Editing a Nanobody Against a Peptidase-Domain Protein

The target is a Peptidase S24/S26A/S26B/S26C domain-containing protein from the Terrabacteria group.

Target sequence: MSNINEVVRLMYEAFDDNLDFSFPINGSSMQPFLYKDDIVRLRKCHMAYPGDIVFYKHGDNYILHRVVRVNKDGSYNIVGDHQTKCDLNVDSSMIIGVVVAYKKRNQKKYNPLKGIRYFIYHHLVRLKLVRFLNSKLF

Starting nanobody, numbered sequentially along the chain: QVQLVESGGGLVQAGGSLRLSCAASGFTSEILYLAWYRQAPGKEREWVAAINTDIGSIKYADSVKGRFTISRDNAKNTVYLQMNSLKPEDTAVYYCYVLSNNQYWGQGTQVTVSA

The predicted pose of the binder on its target:
Amino acid sequence: MSNINEVVRLMYEAFDDNLDFSFPINGSSMQPFLYKDDIVRLRKCHMAYPGDIVFYKHGDNYILHRVVRVNKDGSYNIVGDHQTKCDLNVDSSMIIGVVVAYKKRNQKKYNPLKGIRYFIYHHLVRLKLVRFLNSKLF
Amino acid sequence: QVQLVESGGGLVQAGGSLRLSCAASGFTSEILYLAWYRQAPGKEREWVAAINTDIGSIKYADSVKGRFTISRDNAKNTVYLQMNSLKPEDTAVYYCYVLSNNQYWGQGTQVTVSA
Repeated sequence: MSNINEVVRLMYEAFDDNLDFSFPINGSSMQPFLYKDDIVRLRKCHMAYPGDIVFYKHGDNYILHRVVRVNKDGSYNIVGDHQTKCDLNVDSSMIIGVVVAYKKRNQKKYNPLKGIRYFIYHHLVRLKLVRFLNSKLF
Repeated sequence: QVQLVESGGGLVQAGGSLRLSCAASGFTSEILYLAWYRQAPGKEREWVAAINTDIGSIKYADSVKGRFTISRDNAKNTVYLQMNSLKPEDTAVYYCYVLSNNQYWGQGTQVTVSA
């Protein structure tokens, strides 16, 4: 009975009402920024900037990773913070939503994704440091 | 261990009412979404009504708007579905659903609406 498609269906229902949708992340691909059971709040969006964390469809999979480049044709290169291999040239139509806030599993209040996202992760992404550090540390 | 226990199903004549309950226990993570689904024989499971507990919104499927009411008792950690003006088309197994650290489903309770 459980599958990711039901969560995605609920997400689209919220987006149709112009409401954000929150769900727990499952896995380690966004460490050390996000861990399993951290909650992310998504907003409907088909446009993203470098440093944004996006929820997107890639093949038959639904993935929550960070945009590292916006290509000249408007497609995206996307990689998990804990990974080194990018998904290249992801079409903008595959972007379902953007993370606008997150909550660690023992917090009650959301942390907004602003300022720090633009300057720190954008700069690290341009230097490719996040992927390099992940390949050496993890 | 997480438990979802539905109750309140049964046989009722068209135009009647039933109230379903779902007692939720054993959750150690925040509950983000509470819902009722139903599955009629030979059909796919369909969403009926939901509470998004993160933002506080309530939404109903078009087929049940105005007839069904979802509610929650936070003190008892229980979700209700008040079903009024029941139709034979409402005959199904009704499932409680919770989104928390994972997706959780109840065992289901049968609702049968006779003409």

All structures and outcomes here are computed predictions, and none has been checked by experiment.

What happens when the binder's CDR1 loop takes two edits, glutamate 30 to aspartate and leucine 32 to glycine? Glu30 forms a salt bridge with the target's Lys103, and Leu32 rests against its Ser22, Phe23 and Ile39. The calculation strongly disfavors this mutant, and no reliable binding position emerges. Aspartate may be too short to reach the lysine, while glycine gives up a hydrophobic side chain.

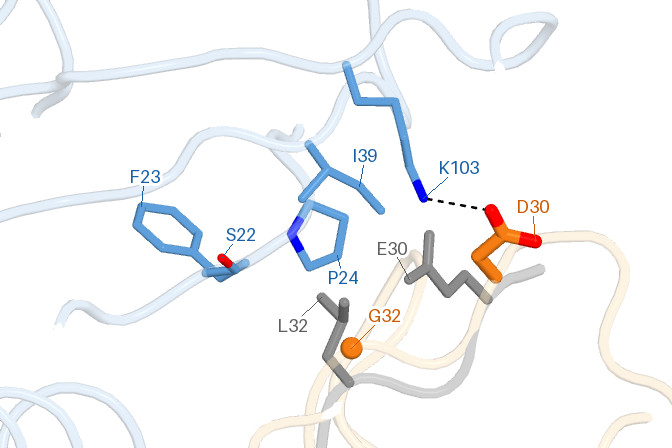
Leucine 32 to glycine and glutamate 30 to aspartate near the target's Phe23, Ile39 and Lys103, with old side chains gray, new ones orange and target residues blue. Dashes in these pictures mark polar contacts in a single prediction; a bond that most other predictions lack is treated as absent in the text.

What about glutamate 30 to threonine with leucine 32 to phenylalanine, at the same salt bridge and hydrophobic patch? This pair is also strongly disfavored, and its placement is uncertain. Threonine lacks the charge, and the ring may not fit where leucine does.

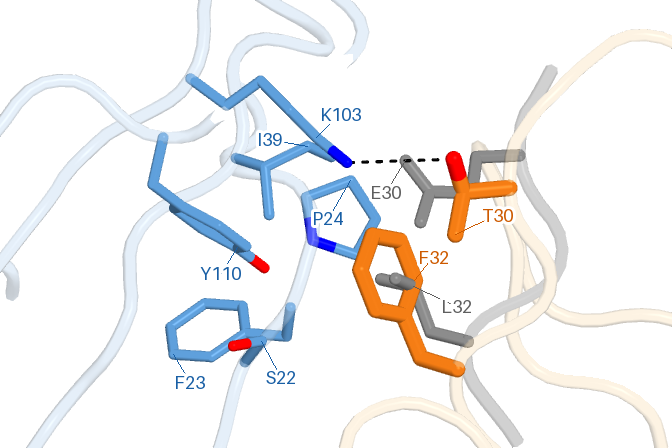
Leucine 32 to phenylalanine and glutamate 30 to threonine near the target's Phe23, Ile39 and Lys103.

In CDR2, how do isoleucine 55 to leucine and lysine 59 to tyrosine fare? Ile55 touches the target's Leu19, while Lys59 pairs with its Glu13 and Asp17 and hydrogen-bonds to the Glu13 backbone. The calculation favors the mutant, which becomes the parent sequence. Leu55 meets the target's Asp20, Arg41 and Tyr110. Tyr59 covers its Leu10, Glu13, Ala14 and Leu19 and hydrogen-bonds to the Leu10 backbone. The binder's Tyr33 also gains a hydrogen bond to the backbone of target Ser22. Burying nonpolar surface may be worth more than exposed salt bridges, which compete with water.

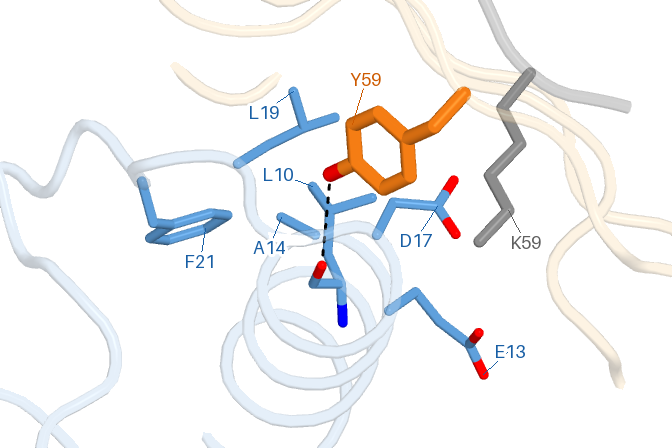
Lysine 59 to tyrosine beside the target's Leu10, Glu13, Ala14, Asp17 and Leu19.

How does CDR3 respond to tyrosine 97 to leucine and leucine 99 to tryptophan? The old residues lie against the target's Leu10 and Val7, respectively. The calculation is about indifferent, so the parent sequence stays. Leu97 makes no lasting contact, whereas Trp99 spreads over the target's Val7, Phe21, Phe23 and Pro24. A loss and a gain may cancel.

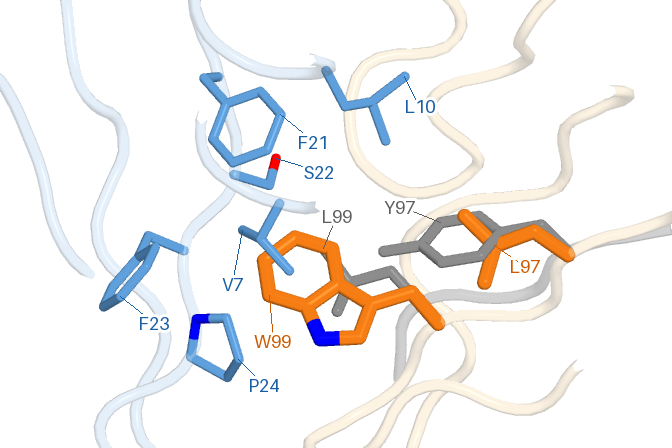
Leucine 99 to tryptophan and tyrosine 97 to leucine near the target's Val7, Leu10, Phe21 and Phe23.

What follows from glutamate 30 to tryptophan and tyrosine 97 to valine, whose present partners are the target's Lys103 and Leu10? The mutant is heavily disfavored and has no dependable bound structure. Losing a charge pair and a ring together probably removes too much support.

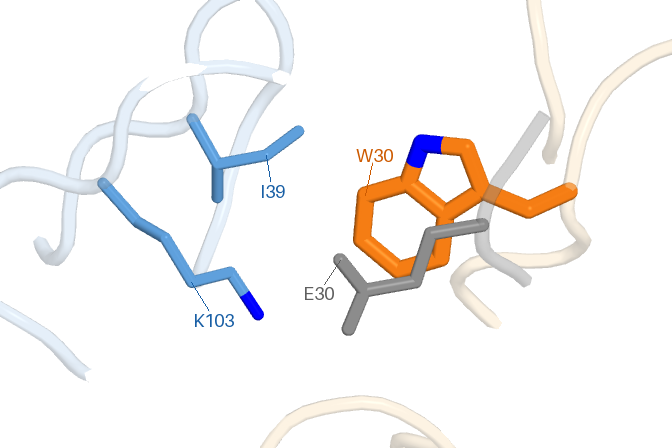
Glutamate 30 to tryptophan near the target's Ile39 and Lys103.

What do leucine 55 to asparagine and tyrosine 59 to arginine do? Leu55 contacts the target's Asp20, Arg41 and Tyr110, and Tyr59 covers the patch around its Leu10 and Ala14. The calculation disfavors them by a wide margin. Asn55 only grazes the target. Arg59 forms salt bridges with the target's Glu13 and Asp17 but leaves the nonpolar patch, and the binder's Tyr33 loses its bond to target Ser22. Matching charges apparently cannot replace the lost packing.

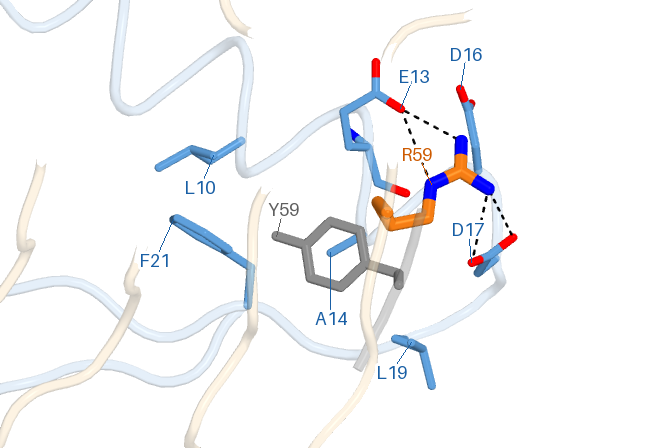
Tyrosine 59 to arginine beside the target's Leu10, Glu13, Asp17 and Leu19.

How does tyrosine 59 to phenylalanine work alongside glutamine 103 to valine? Tyr59 hydrogen-bonds to the backbone of the target's Leu10, while Gln103 bonds to the backbone of its Asn3 and touches Val7. This mutant is favored and becomes the parent sequence. Phe59 loses the hydrogen bond but keeps the packing and adds the target's Asp17. Val103 settles against the target's Asn3 and Glu6, and the binder's Asn102 and Tyr97 gain hydrogen bonds to that Asn3 and the Glu6 backbone, respectively. The ring seems to matter more than its hydroxyl, though neither edit can be credited alone.

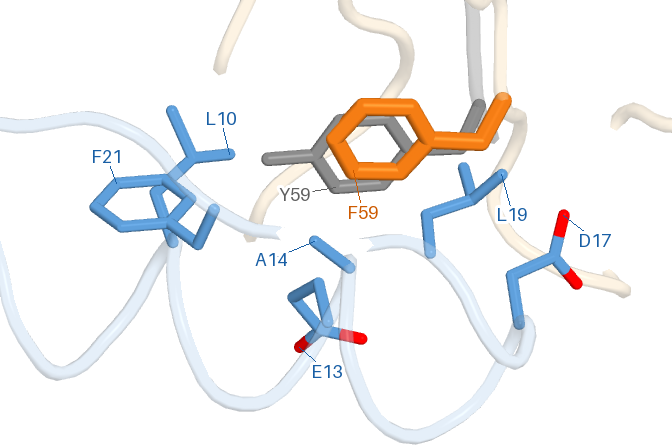
Tyrosine 59 to phenylalanine beside the target's Leu10, Glu13, Ala14, Asp17 and Leu19.

What if those positions take phenylalanine 59 to lysine and valine 103 to asparagine? Phe59 spans the target from Leu10 to Leu19, and Val103 touches its Asn3 and Glu6. The result is strongly disfavored by the calculation. Lys59 recovers the original salt bridges but abandons the nonpolar patch, and Asn103 scarcely reaches the target. As with arginine, charge looks like a poor trade for the ring.

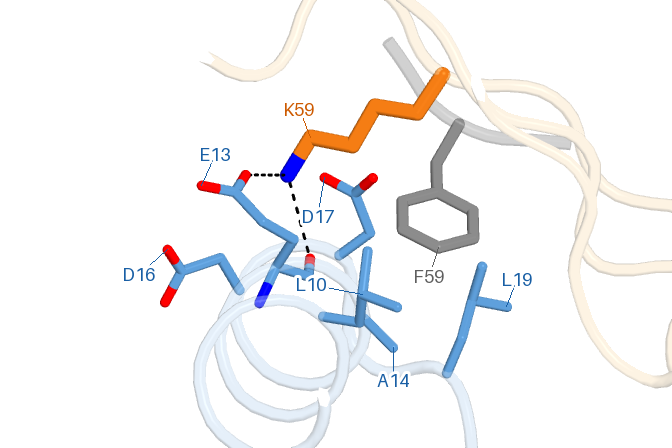
Phenylalanine 59 to lysine beside the target's Leu10, Glu13, Asp17 and Leu19.

Where do glutamate 30 to tyrosine and tyrosine 33 to leucine lead? Glu30 pairs with the target's Lys103, while Tyr33 lies on its Leu10, Phe21 and Ser22 and bonds to the Ser22 backbone. The calculation disfavors the mutant. Tyr30 merely brushes the target's Arg105, and Leu33 keeps Leu10 and Phe21 but loses Ser22. The missing salt bridge and hydrogen bond are both plausible costs.

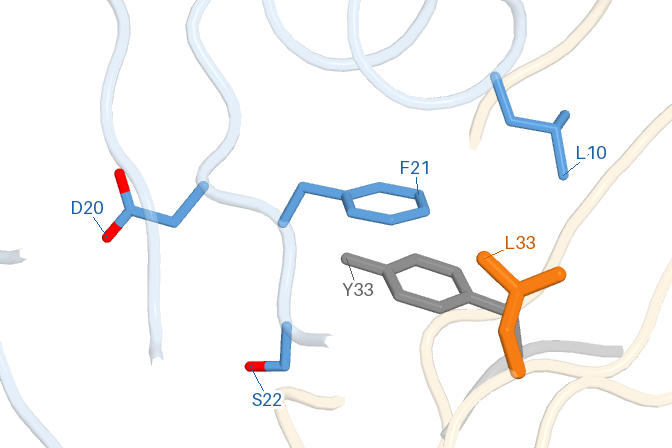
Tyrosine 33 to leucine near the target's Leu10, Phe21 and Ser22.

What comes of glutamate 30 to threonine with tyrosine 97 to arginine? Glu30 holds the target's Lys103, while Tyr97 touches its Leu10 and bonds to the Glu6 backbone. Strongly disfavored, this mutant cannot be placed with confidence. Besides the loss of the salt bridge, a charge beside a hydrophobic leucine may be costly.

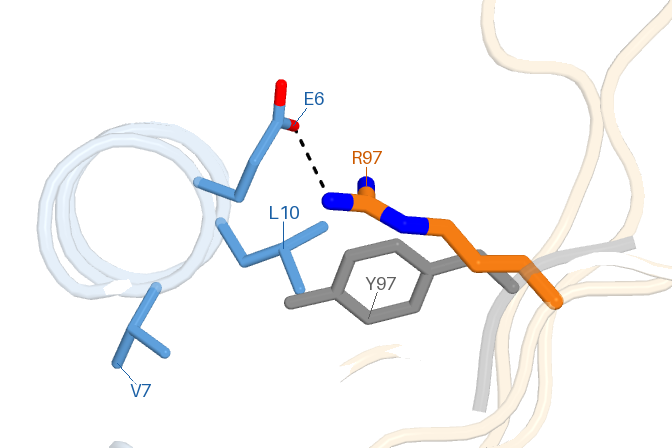
Tyrosine 97 to arginine near the target's Glu6, Val7 and Leu10.

How do leucine 32 to valine and valine 103 to aspartate compare with the parent sequence? Leu32 contacts the target's Phe23 and Ile39, and Val103 its Asn3 and Glu6. The calculation heavily disfavors the pair. Val32 reaches only the target's Ser22, and Asp103 shifts to its Ser2. Valine is probably too short for the hydrophobic patch, and the target's Glu6 may repel aspartate.

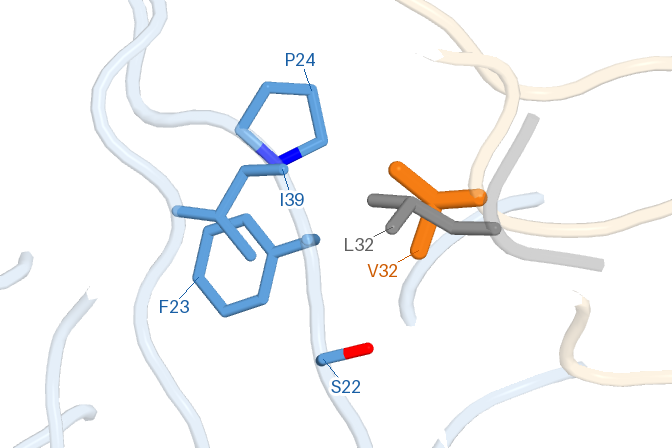
Leucine 32 to valine near the target's Ser22, Phe23 and Ile39.

What is the effect of tyrosine 33 to arginine and phenylalanine 59 to valine? Both rings touch the target's Leu10, with Tyr33 also on its Phe21 and Ser22 and Phe59 on its Ala14 and Leu19. The mutant is strongly disfavored, with no trustworthy arrangement of the complex. Removing both rings likely strips much of the nonpolar core.

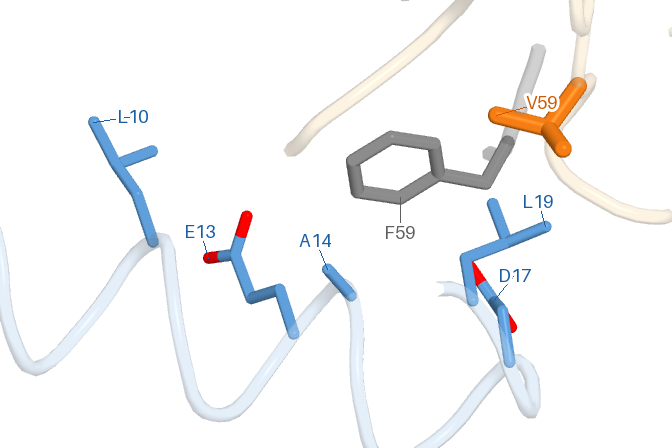
Phenylalanine 59 to valine beside the target's Leu10, Ala14 and Leu19.

What about asparagine 52 to glutamine and serine 57 to asparagine? Asn52 skims the target's Ser22, and Ser57 touches its Leu19. The calculation shows no real preference, and the parent sequence is kept. Gln52 remains marginal and Asn57 keeps the same partner, suggesting that these positions tolerate similar polar residues.

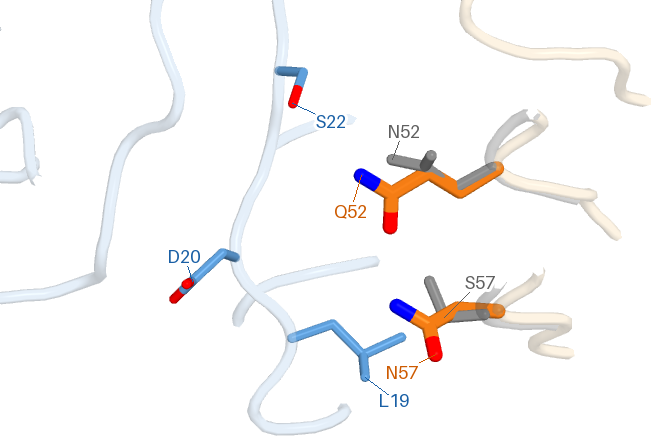
Serine 57 to asparagine and asparagine 52 to glutamine near the target's Leu19, Asp20 and Ser22.

How do tyrosine 33 to serine and tyrosine 97 to isoleucine fare? The tyrosines share the target's Leu10 and bond to its backbone at Ser22 and Glu6, respectively. These edits are disfavored by the calculation. Ser33 hardly meets the target's Leu10 and Phe21, and Ile97 has no stable partner. Both replacements appear too short to do the tyrosines' work.

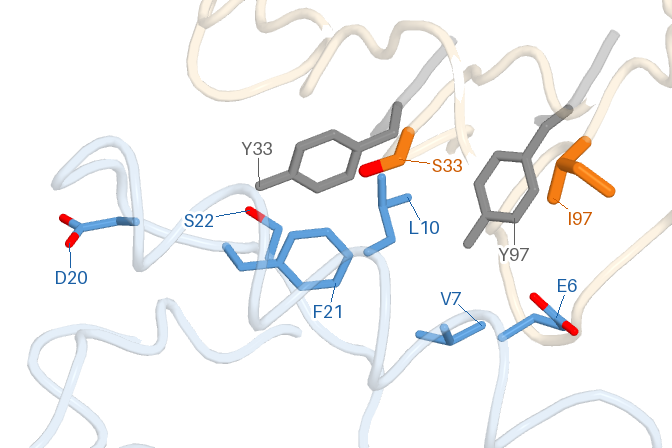
Tyrosine 33 to serine and tyrosine 97 to isoleucine near the target's Glu6, Leu10, Phe21 and Ser22.

What happens with phenylalanine 59 to leucine and asparagine 102 to arginine? Phe59 covers the target's Leu10, Glu13, Ala14, Asp17 and Leu19, and Asn102 hydrogen-bonds to its Asn3. The calculation disfavors this mutant. Leu59 retains only Ala14 and Leu19 on the target, and Arg102 finds no steady partner. Hydrophobicity at 59 may be insufficient without a ring's breadth, although the lost hydrogen bond could also contribute.

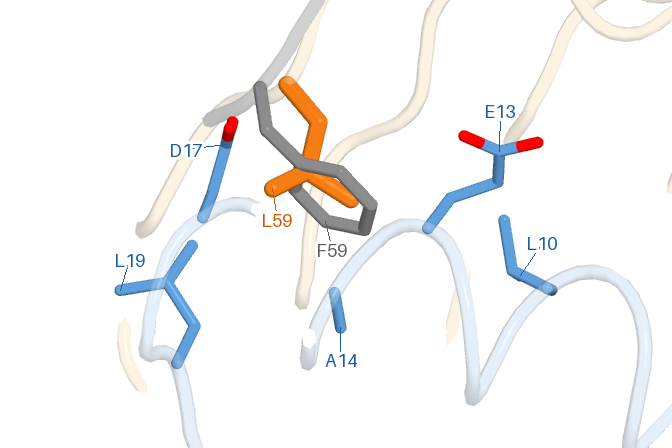
Phenylalanine 59 to leucine beside the target's Leu10, Glu13, Ala14, Asp17 and Leu19.

What results from glutamate 30 to glutamine and tyrosine 33 to arginine? Glu30 pairs with the target's Lys103, and Tyr33 sits on its Leu10, Phe21 and Ser22. The mutant is heavily disfavored, and its binding position is unresolved. Glutamine keeps glutamate's shape without its charge, while arginine brings charge to a nonpolar site, so either could be responsible.

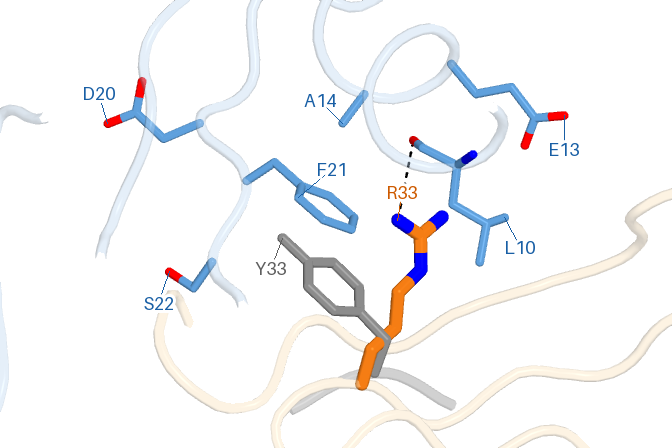
Tyrosine 33 to arginine near the target's Leu10, Phe21 and Ser22.

The best design overall carries isoleucine 55 to leucine, lysine 59 to phenylalanine and glutamine 103 to valine. The calculation strongly favors it over the starting nanobody and predicts its interface with confidence.

Final sequence: QVQLVESGGGLVQAGGSLRLSCAASGFTSEILYLAWYRQAPGKEREWVAAINTDLGSIFYADSVKGRFTISRDNAKNTVYLQMNSLKPEDTAVYYCYVLSNNVYWGQGTQVTVSA

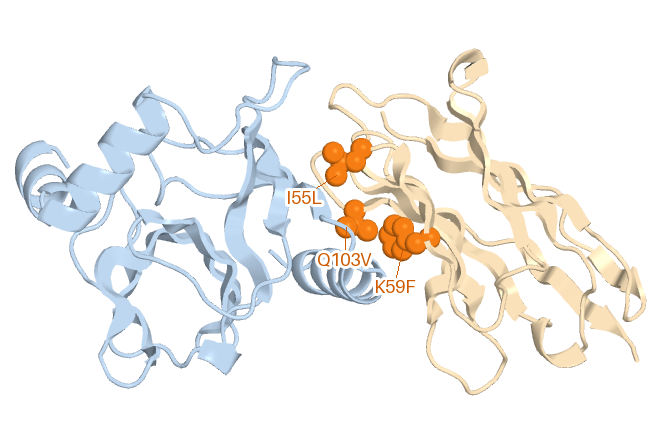
The whole final complex, with the target pale blue, the binder pale orange and side chains that differ from the start as orange spheres.

Because the edits came in pairs, the lessons for single positions are inferences. The predictions favor aromatic rings around the target's Leu10: phenylalanine at binder position 59, reaching Ala14 and Leu19, and tyrosine at 33, reaching Phe21 and the Ser22 backbone. Tyrosine also suits 97, although leucine is tolerated there alongside tryptophan at 99. At the edges, they favor the binder's Leu32 against the target's Phe23 and Ile39, and its Asn102 and Val103 near the target's Asn3 and Glu6. They also favor keeping Glu30 opposite the target's Lys103, since every mutant replacing it is disfavored. Leu55 is carried along, but has no clear contact in the final complex.

The predictions argue against shrinking the residues at 32, 33 or 59, against phenylalanine at 32, and against arginine at 33 or 97 or aspartate at 103. They also argue against lysine or arginine at 59, where the nearby acidic residues invite a salt bridge but the favored designs cover the nonpolar surface with a ring.